Student: What is the target, and where does the binder sit?

Tutor: It is KhpA, a bacterial RNA-binding protein. A nanobody covers a largely hydrophobic, helical face bordered by charged residues. All structures and binding effects here are computed estimates, untested by experiment.

Student: Here is the target: MKEFIEFIAKHLVDNPDTVQLEESTPDEKTIELTLKVGAEDVGKVIGKQGKTAQAMRTLLTAIAAKEGKRAILKILD

And the starting nanobody: EVQLVESGGGLVQPGGSLRLSCAASGFSFRNAVMGWFRQAPGQEREFVALILSSTGYTDYSDSARGRFTISRDNAKNTVYLQMNSLKPEDTGVYFCAAMVIQRRGGPSLNLYWGQGTQVTVSS

Structure prediction before any mutation:
């Protein structure tokens, strides 16, 4: 799961080395991914009208559903 | 223009096998997350398998793990789903999906779907 979001983020941004992705499980039914990128790259992972972030959330929701869990993607600015 | 064309579906008996193909065009295949999803009548579209085109890293749903294998051929821009030990509950329309990373006109990530190919597992 984390590997897919990391791959996507690193290919969207100008500074792949600054991409940080943390996975946590705040409860038994939830997987949370927190994505941090360089400040100049935040707009690139959100995308116009949030389309890019929404596409990543769609992917995460599908993967998390296989385990009966909710997926949350937080993007730190 | 992005195109995903699925093939290989059909009718098969329980315990049988099928191999689905998804021929992709219109994007840099190596800059994509490719996958298979399925939808049974009256159900929401459900995750089956994903692959990173560049590295070959894969993930599977619990229902697919151990029975299905996703693979890719980067030279042919094609993703495959080998389905073994098929069960009636695997019946549905199988969709190829592409999460395509594009940088032209600014970086973007777009989700594309193929038309679907029917898989029916019935005696």
């Amino acid at each position: 799961m984390k590997e897919f979001i990391e791959f996507i983020a690193k290919h969207l941004v100008d500074n792949p080395d600054t991409v940080q992705l943390e996975e946590s499980t705040p409860d038994e039914k939830t997987i949370e991914l927190t994505l941090k990128v360089g400040a100049e790259d935040v707009g690139k992972v959100i995308g116009k009208q949030g389309k890019t972030a929404q596409a990543m959330r769609t992917l995460l929701t599908a993967i998390a559903a296989k385990e009966g869990k909710r997926a949350i993607l937080k993007i730190l600015d | 223009e992005v195109q995903l064309v699925e093939s290989g579906g059909g009718l098969v008996q329980p315990g049988g096998s099928l191999r689905l193909s998804c021929a992709a065009s219109g994007f840099s295949f190596r800059n994509a997350v490719m996958g298979w999803f399925r939808q049974a009548p009256g159900q929401e579209r459900e995750f089956v398998a994903l692959i990173l085109s560049s590295t070959g890293y894969t993930d599977y749903s619990d229902s697919a793990r151990g029975r299905f294998t996703i693979s890719r051929d980067n030279a042919k821009n094609t993703v495959y789903l080998q389905m073994n030990s098929l069960k009636p509950e695997d019946t549905g329309v199988y969709f190829c999906a592409a999460m395509v990373i594009q940088r032209r006109g600014g970086p973007s990530l777009n989700l594309y779907w193929g038309q679907g190919t029917q898989v029916t597992v019935s005696s």

How do they meet?

Tutor: Numbering runs sequentially along each chain, without an antibody scheme. The binder's CDR1 and CDR2 loops cover target Phe4 and Phe7, its CDR3 spans target Leu12 to Leu59 across the helices, and its framework meets target Ala62, Ile63 and Lys66. Each candidate is compared with the parent sequence, the best binder so far.

Student: Up, down, or flat: binding after leucine 52 to isoleucine, leucine 109 to histidine and leucine 111 to phenylalanine?

Tutor: Down, by prediction. In CDR3, Leu109 rests against target Ile8, Thr52 and Ala55, where polar histidine may fit poorly. But this candidate has no reliable pose, and the mutations cannot be separated.

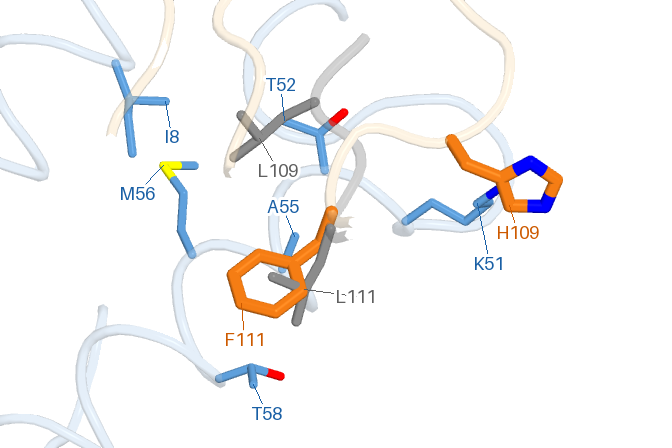
Leucine 109 to histidine and leucine 111 to phenylalanine, overlaid on the parent's pose, with old side chains gray, new ones orange and target residues, including Ile8, Thr52 and Thr58, blue. Here and below, any dashes link polar atoms that lie close in one sampled model; the discussion ignores those that don't recur across predictions.

Student: Should arginine 103 to methionine go into affinity maturation?

Tutor: No; it is predicted to undermine binding. Arg103 in CDR3 hydrogen-bonds to the backbone of target His11 and Leu12 and forms a salt bridge with Asp14. Methionine's side chain can do neither, a plausible cause, though its placement is uncertain.

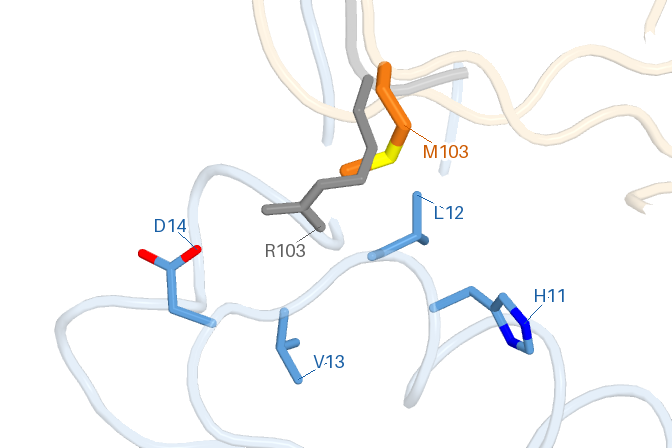
Arginine 103 to methionine, near target His11, Leu12 and Asp14.

Student: Say we engineer in leucine 109 to isoleucine. Gain, loss, or no real change?

Tutor: A predicted loss. Isoleucine branches nearer the backbone, which might disturb packing or this position's backbone hydrogen bond to target Thr52. No dependable pose confirms that.

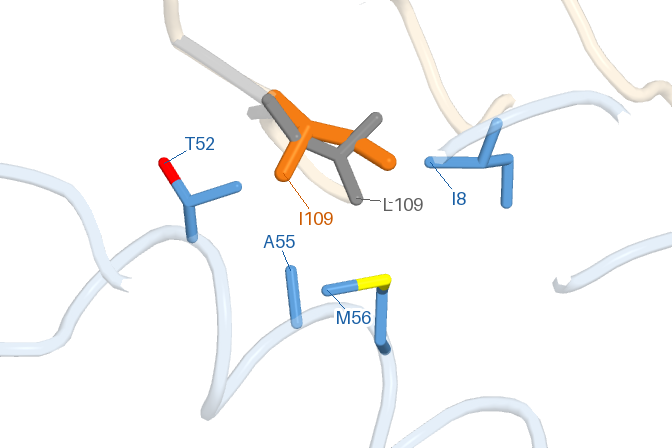
Leucine 109 to isoleucine, near target Ile8, Thr52 and Ala55.

Student: Do asparagine 31 to tyrosine, leucine 52 to alanine and leucine 109 to valine reduce affinity?

Tutor: No, predicted affinity stays about level, and the parent sequence stands. Both leucines touch the target and become smaller, while binder Asn31, which grazes target Phe7 and His11, grows. The effects might offset, but the new contacts are unclear.

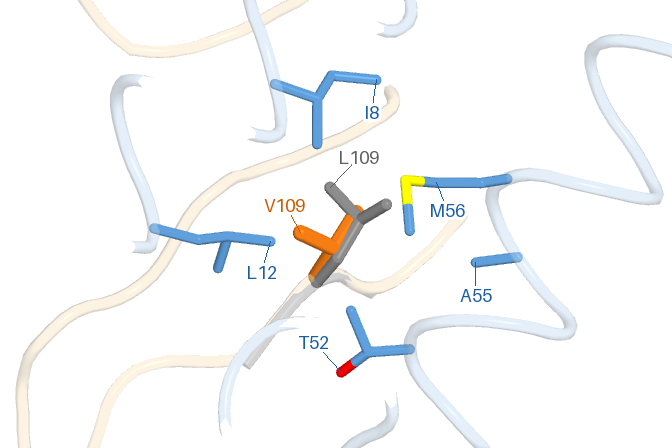
Leucine 109 to valine, near target Ile8, Leu12 and Thr52.

Student: Up, down, or flat after serine 28 to threonine?

Tutor: Flat, as modelled, so it is left out. Ser28 in CDR1 has no lasting target contact to lose, though the candidate's pose is uncertain.

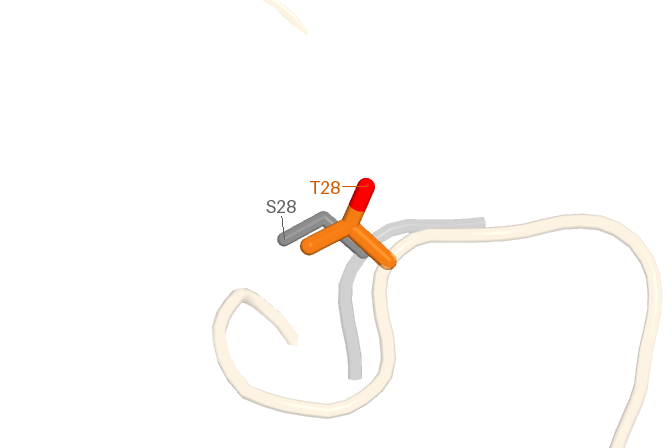
Serine 28 to threonine, with no target residue close enough to draw.

Student: Should alanine 32 to valine go into affinity maturation?

Tutor: Optional; predicted binding seems unaffected, and the parent sequence stays. Ala32 in CDR1 only brushes target Phe7, and valine cannot be placed reliably.

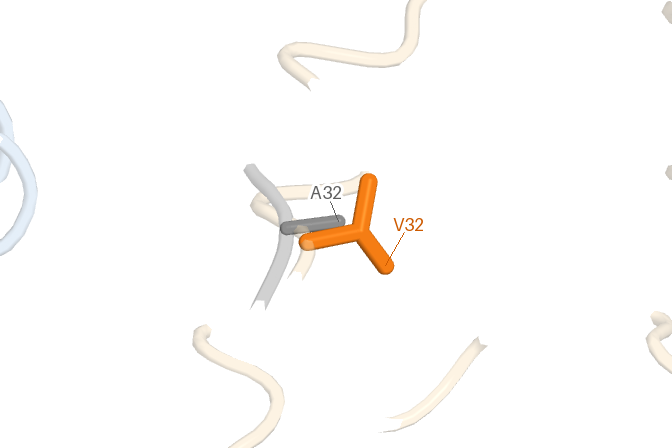
Alanine 32 to valine, with no target residue close enough to draw.

Student: Say we introduce methionine 99 to tryptophan. Gain, loss, or no real change?

Tutor: A large predicted gain, making this the parent sequence. Met99 in CDR3 lies against target Ala55 and Leu59. Tryptophan keeps both, adds Thr58 and hydrogen-bonds to the Ala55 backbone. Its broad ring and NH donor probably suit this helix surface. Elsewhere, binder Asn110 gains a hydrogen bond to target Lys51, while binder Val33 loses target Phe7.

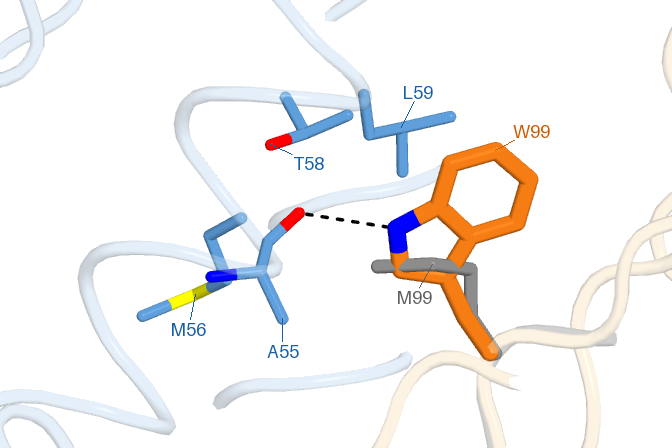
Methionine 99 to tryptophan, near target Ala55, Thr58 and Leu59.

Student: Do leucine 52 to proline, serine 53 to leucine and tryptophan 99 to aspartate reduce affinity?

Tutor: Yes, predicted affinity falls sharply, and no trustworthy pose emerges. Aspartate would replace the ring beside target Leu59 with a charge, and proline could distort CDR2. Either might contribute.

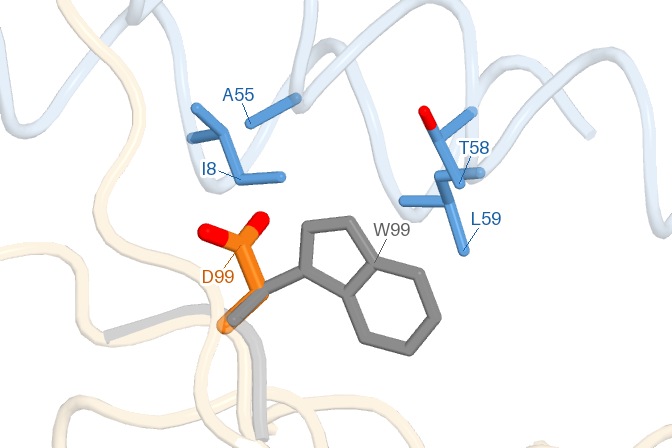
Tryptophan 99 to aspartate, overlaid on the parent's pose near target Ala55, Thr58 and Leu59.

Student: Up, down, or flat after isoleucine 101 to methionine?

Tutor: Down, by prediction. Ile101 in CDR3 touches target Phe7, Ile8 and His11. Methionine keeps these and adds Leu12, so the contacts don't explain the decline. Holding a more flexible chain still may carry a cost.

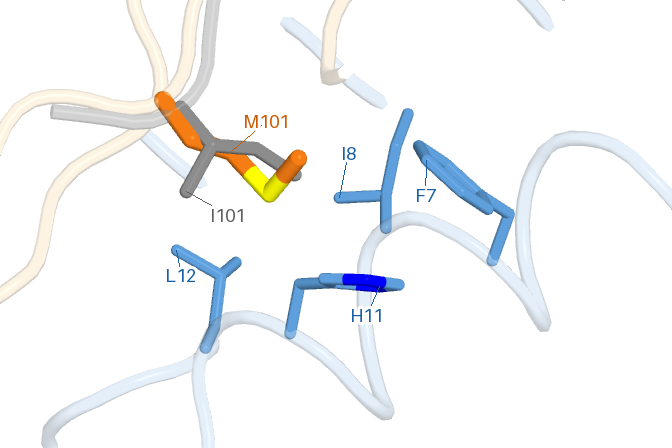
Isoleucine 101 to methionine, near target Phe7, Ile8, His11 and Leu12.

Student: Does valine 33 to serine belong in affinity maturation?

Tutor: No; it is expected to undermine binding severely. Val33 in CDR1 nestles against target Phe4 and Ile8, whereas small, polar serine scarcely reaches Phe4. CDR2 also loses contacts with target Glu3, Phe4 and Phe7. New ones with target Lys66 and Leu12 apparently cannot compensate.

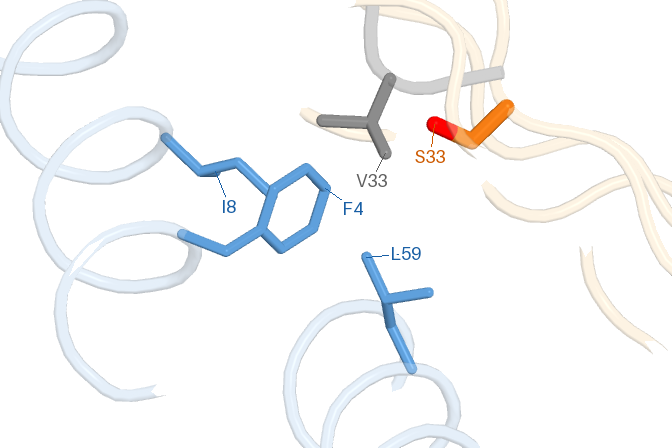
Valine 33 to serine, near target Phe4, Ile8 and Leu59.

Student: Say we engineer in leucine 52 to isoleucine alone. Gain, loss, or no real change?

Tutor: A predicted gain, and it joins the parent sequence. Both side chains touch target Phe4 and Phe7, but binder Val33 now regains target Phe7, and binder Phe47 picks up target Ile63. The different branching may help neighbours settle. Its earlier company concealed a useful mutation, or it needs the new parent.

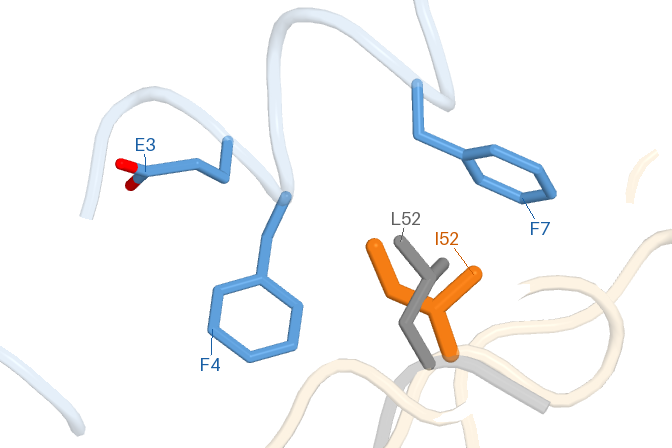
Leucine 52 to isoleucine, near target Glu3, Phe4 and Phe7.

Student: Do aspartate 59 to glutamine, glycine 105 to arginine and asparagine 110 to aspartate reduce affinity?

Tutor: No, they raise predicted affinity, and all enter the parent sequence. In CDR2, Gln59 stays against target Phe4 and trades a salt bridge with Lys66 for a hydrogen bond to the Met1 backbone. Framework Glu46 pairs with that lysine instead. In CDR3, Asp110 turns a hydrogen bond with target Lys51 into a salt bridge, while Arg105 makes no persistent contact. Better charge pairing may help, but no single mutation earns the credit.

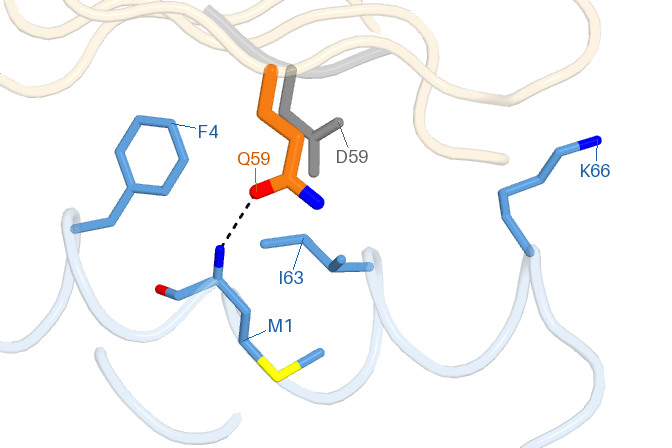
Aspartate 59 to glutamine, near target Met1, Phe4 and Lys66.

Student: Up, down, or flat after tryptophan 99 to isoleucine?

Tutor: Far down, as computed. Isoleucine keeps target Leu59 but loses Thr58 and Ala55, hydrogen bond included. Binder Leu109 also loses its backbone bond to target Thr52, suggesting that tryptophan helps seat the rest of CDR3.

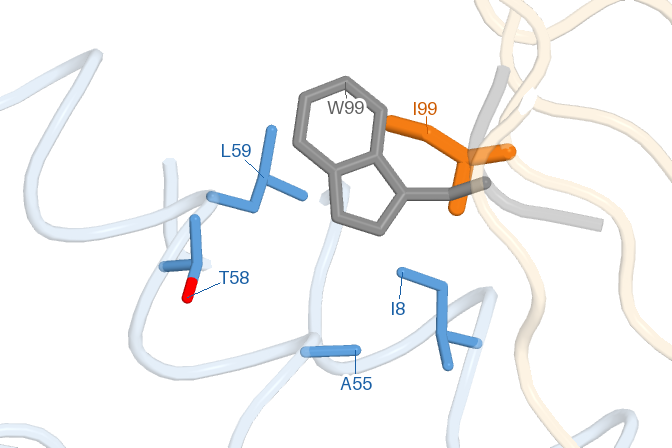
Tryptophan 99 to isoleucine, near target Ala55, Thr58 and Leu59.

Student: Should serine 54 to proline, glutamine 59 to aspartate and aspartate 110 to asparagine go into affinity maturation?

Tutor: No; together they weaken predicted binding. Binder Pro54 leans on target Phe7 and binder Asp59 pairs with target Lys66 again, but the hydrogen bond to target Met1 and salt bridge to target Lys51 disappear. Those losses may matter, though proline could also be responsible.

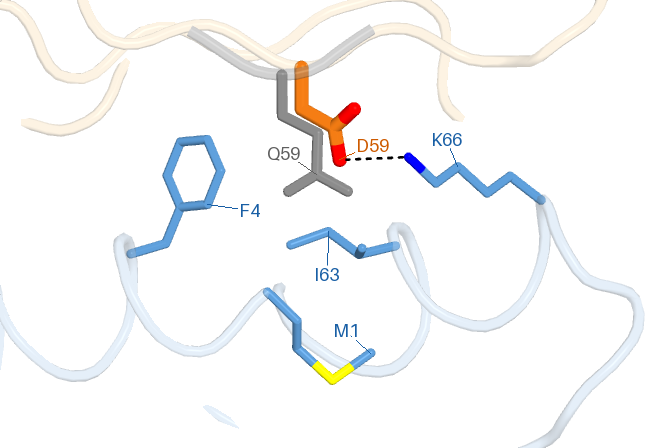
Glutamine 59 to aspartate, near target Met1, Phe4 and Lys66.

Student: Say we combine glutamine 59 to aspartate, tryptophan 99 to phenylalanine and isoleucine 101 to valine. Gain, loss, or no real change?

Tutor: A large predicted loss. Binder Phe99 lacks the ring NH and holds only target Leu59, while the shorter Val101 misses target Phe7. Binder Asp59 replaces Glu46 as partner to target Lys66, which now has the binder's positive Arg65 nearby. The blame may be shared.

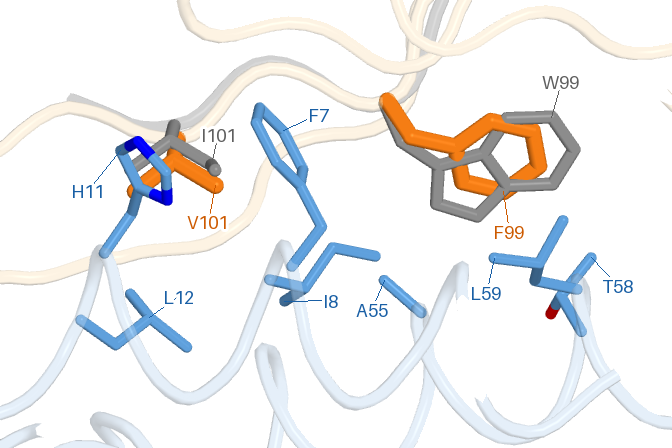
Isoleucine 101 to valine and tryptophan 99 to phenylalanine, near target Phe7, Ile8, Ala55 and Leu59.

Student: Does leucine 109 to methionine reduce affinity?

Tutor: Yes, greatly, by prediction. Methionine retains leucine's contacts and adds target Met56, but binder Trp99 loses target Thr58. The longer chain may unsettle nearby packing, although the contacts hardly explain so large a drop.

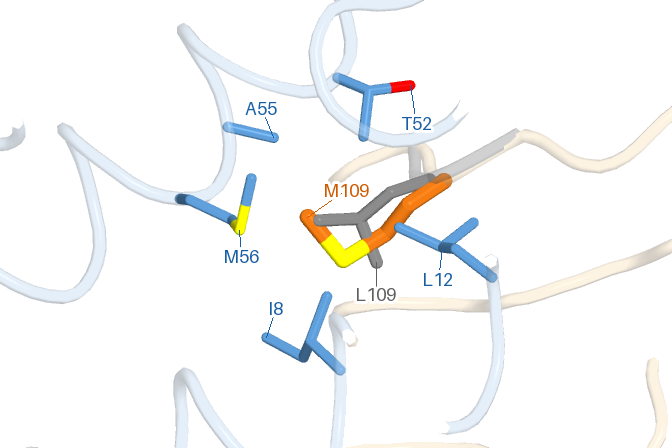
Leucine 109 to methionine, near target Ile8, Thr52, Ala55 and Met56.

Student: Up, down, or flat after leucine 50 to methionine?

Tutor: Flat, as modelled, so leucine stays. Both touch target Phe4, Leu59 and Ile63, suggesting that this CDR2 position accepts either hydrophobic shape.

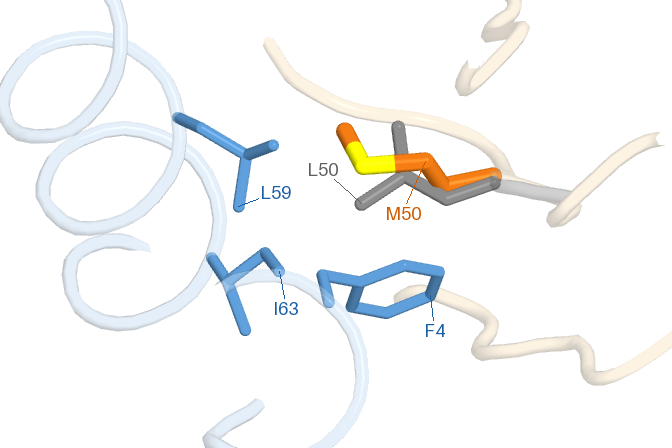
Leucine 50 to methionine, near target Phe4, Leu59 and Ile63.

Student: Which candidate is best overall?

Tutor: The one carrying Ile52, Gln59, Trp99, Arg105 and Asp110. It is predicted to bind far better than the starting nanobody, with a confidently modelled interface.

Its sequence is: EVQLVESGGGLVQPGGSLRLSCAASGFSFRNAVMGWFRQAPGQEREFVALIISSTGYTQYSDSARGRFTISRDNAKNTVYLQMNSLKPEDTGVYFCAAWVIQRRRGPSLDLYWGQGTQVTVSS

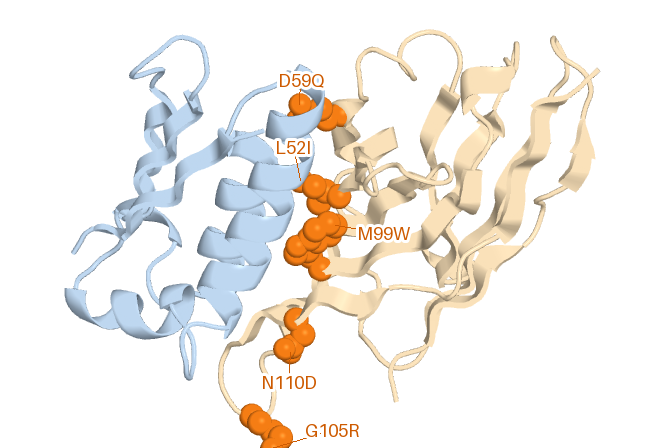
The final complex, with the target pale blue, the binder pale orange and side chains that differ from the start as orange spheres.

Student: So what does this target want from a binder?

Tutor: The predictions favor closely fitted hydrophobic side chains, notably tryptophan at binder position 99, covering target Ala55, Thr58 and Leu59 while hydrogen-bonding to the backbone. They favor binder Val33, Ile52 and Ile101 over the target's Phe4, Phe7 and Ile8 patch, leucine at 109, and leucine or methionine at 50.

Around the rim, they favor binder Arg103 by the target's His11 backbone and, on evidence from combined mutations, Gln59 by target Met1 and acidic partners for target Lys51 and Lys66. They argue against shrinking binder position 99, putting serine at 33, or using methionine at 101, 103 or 109. Touching more target residues does not by itself improve predicted binding.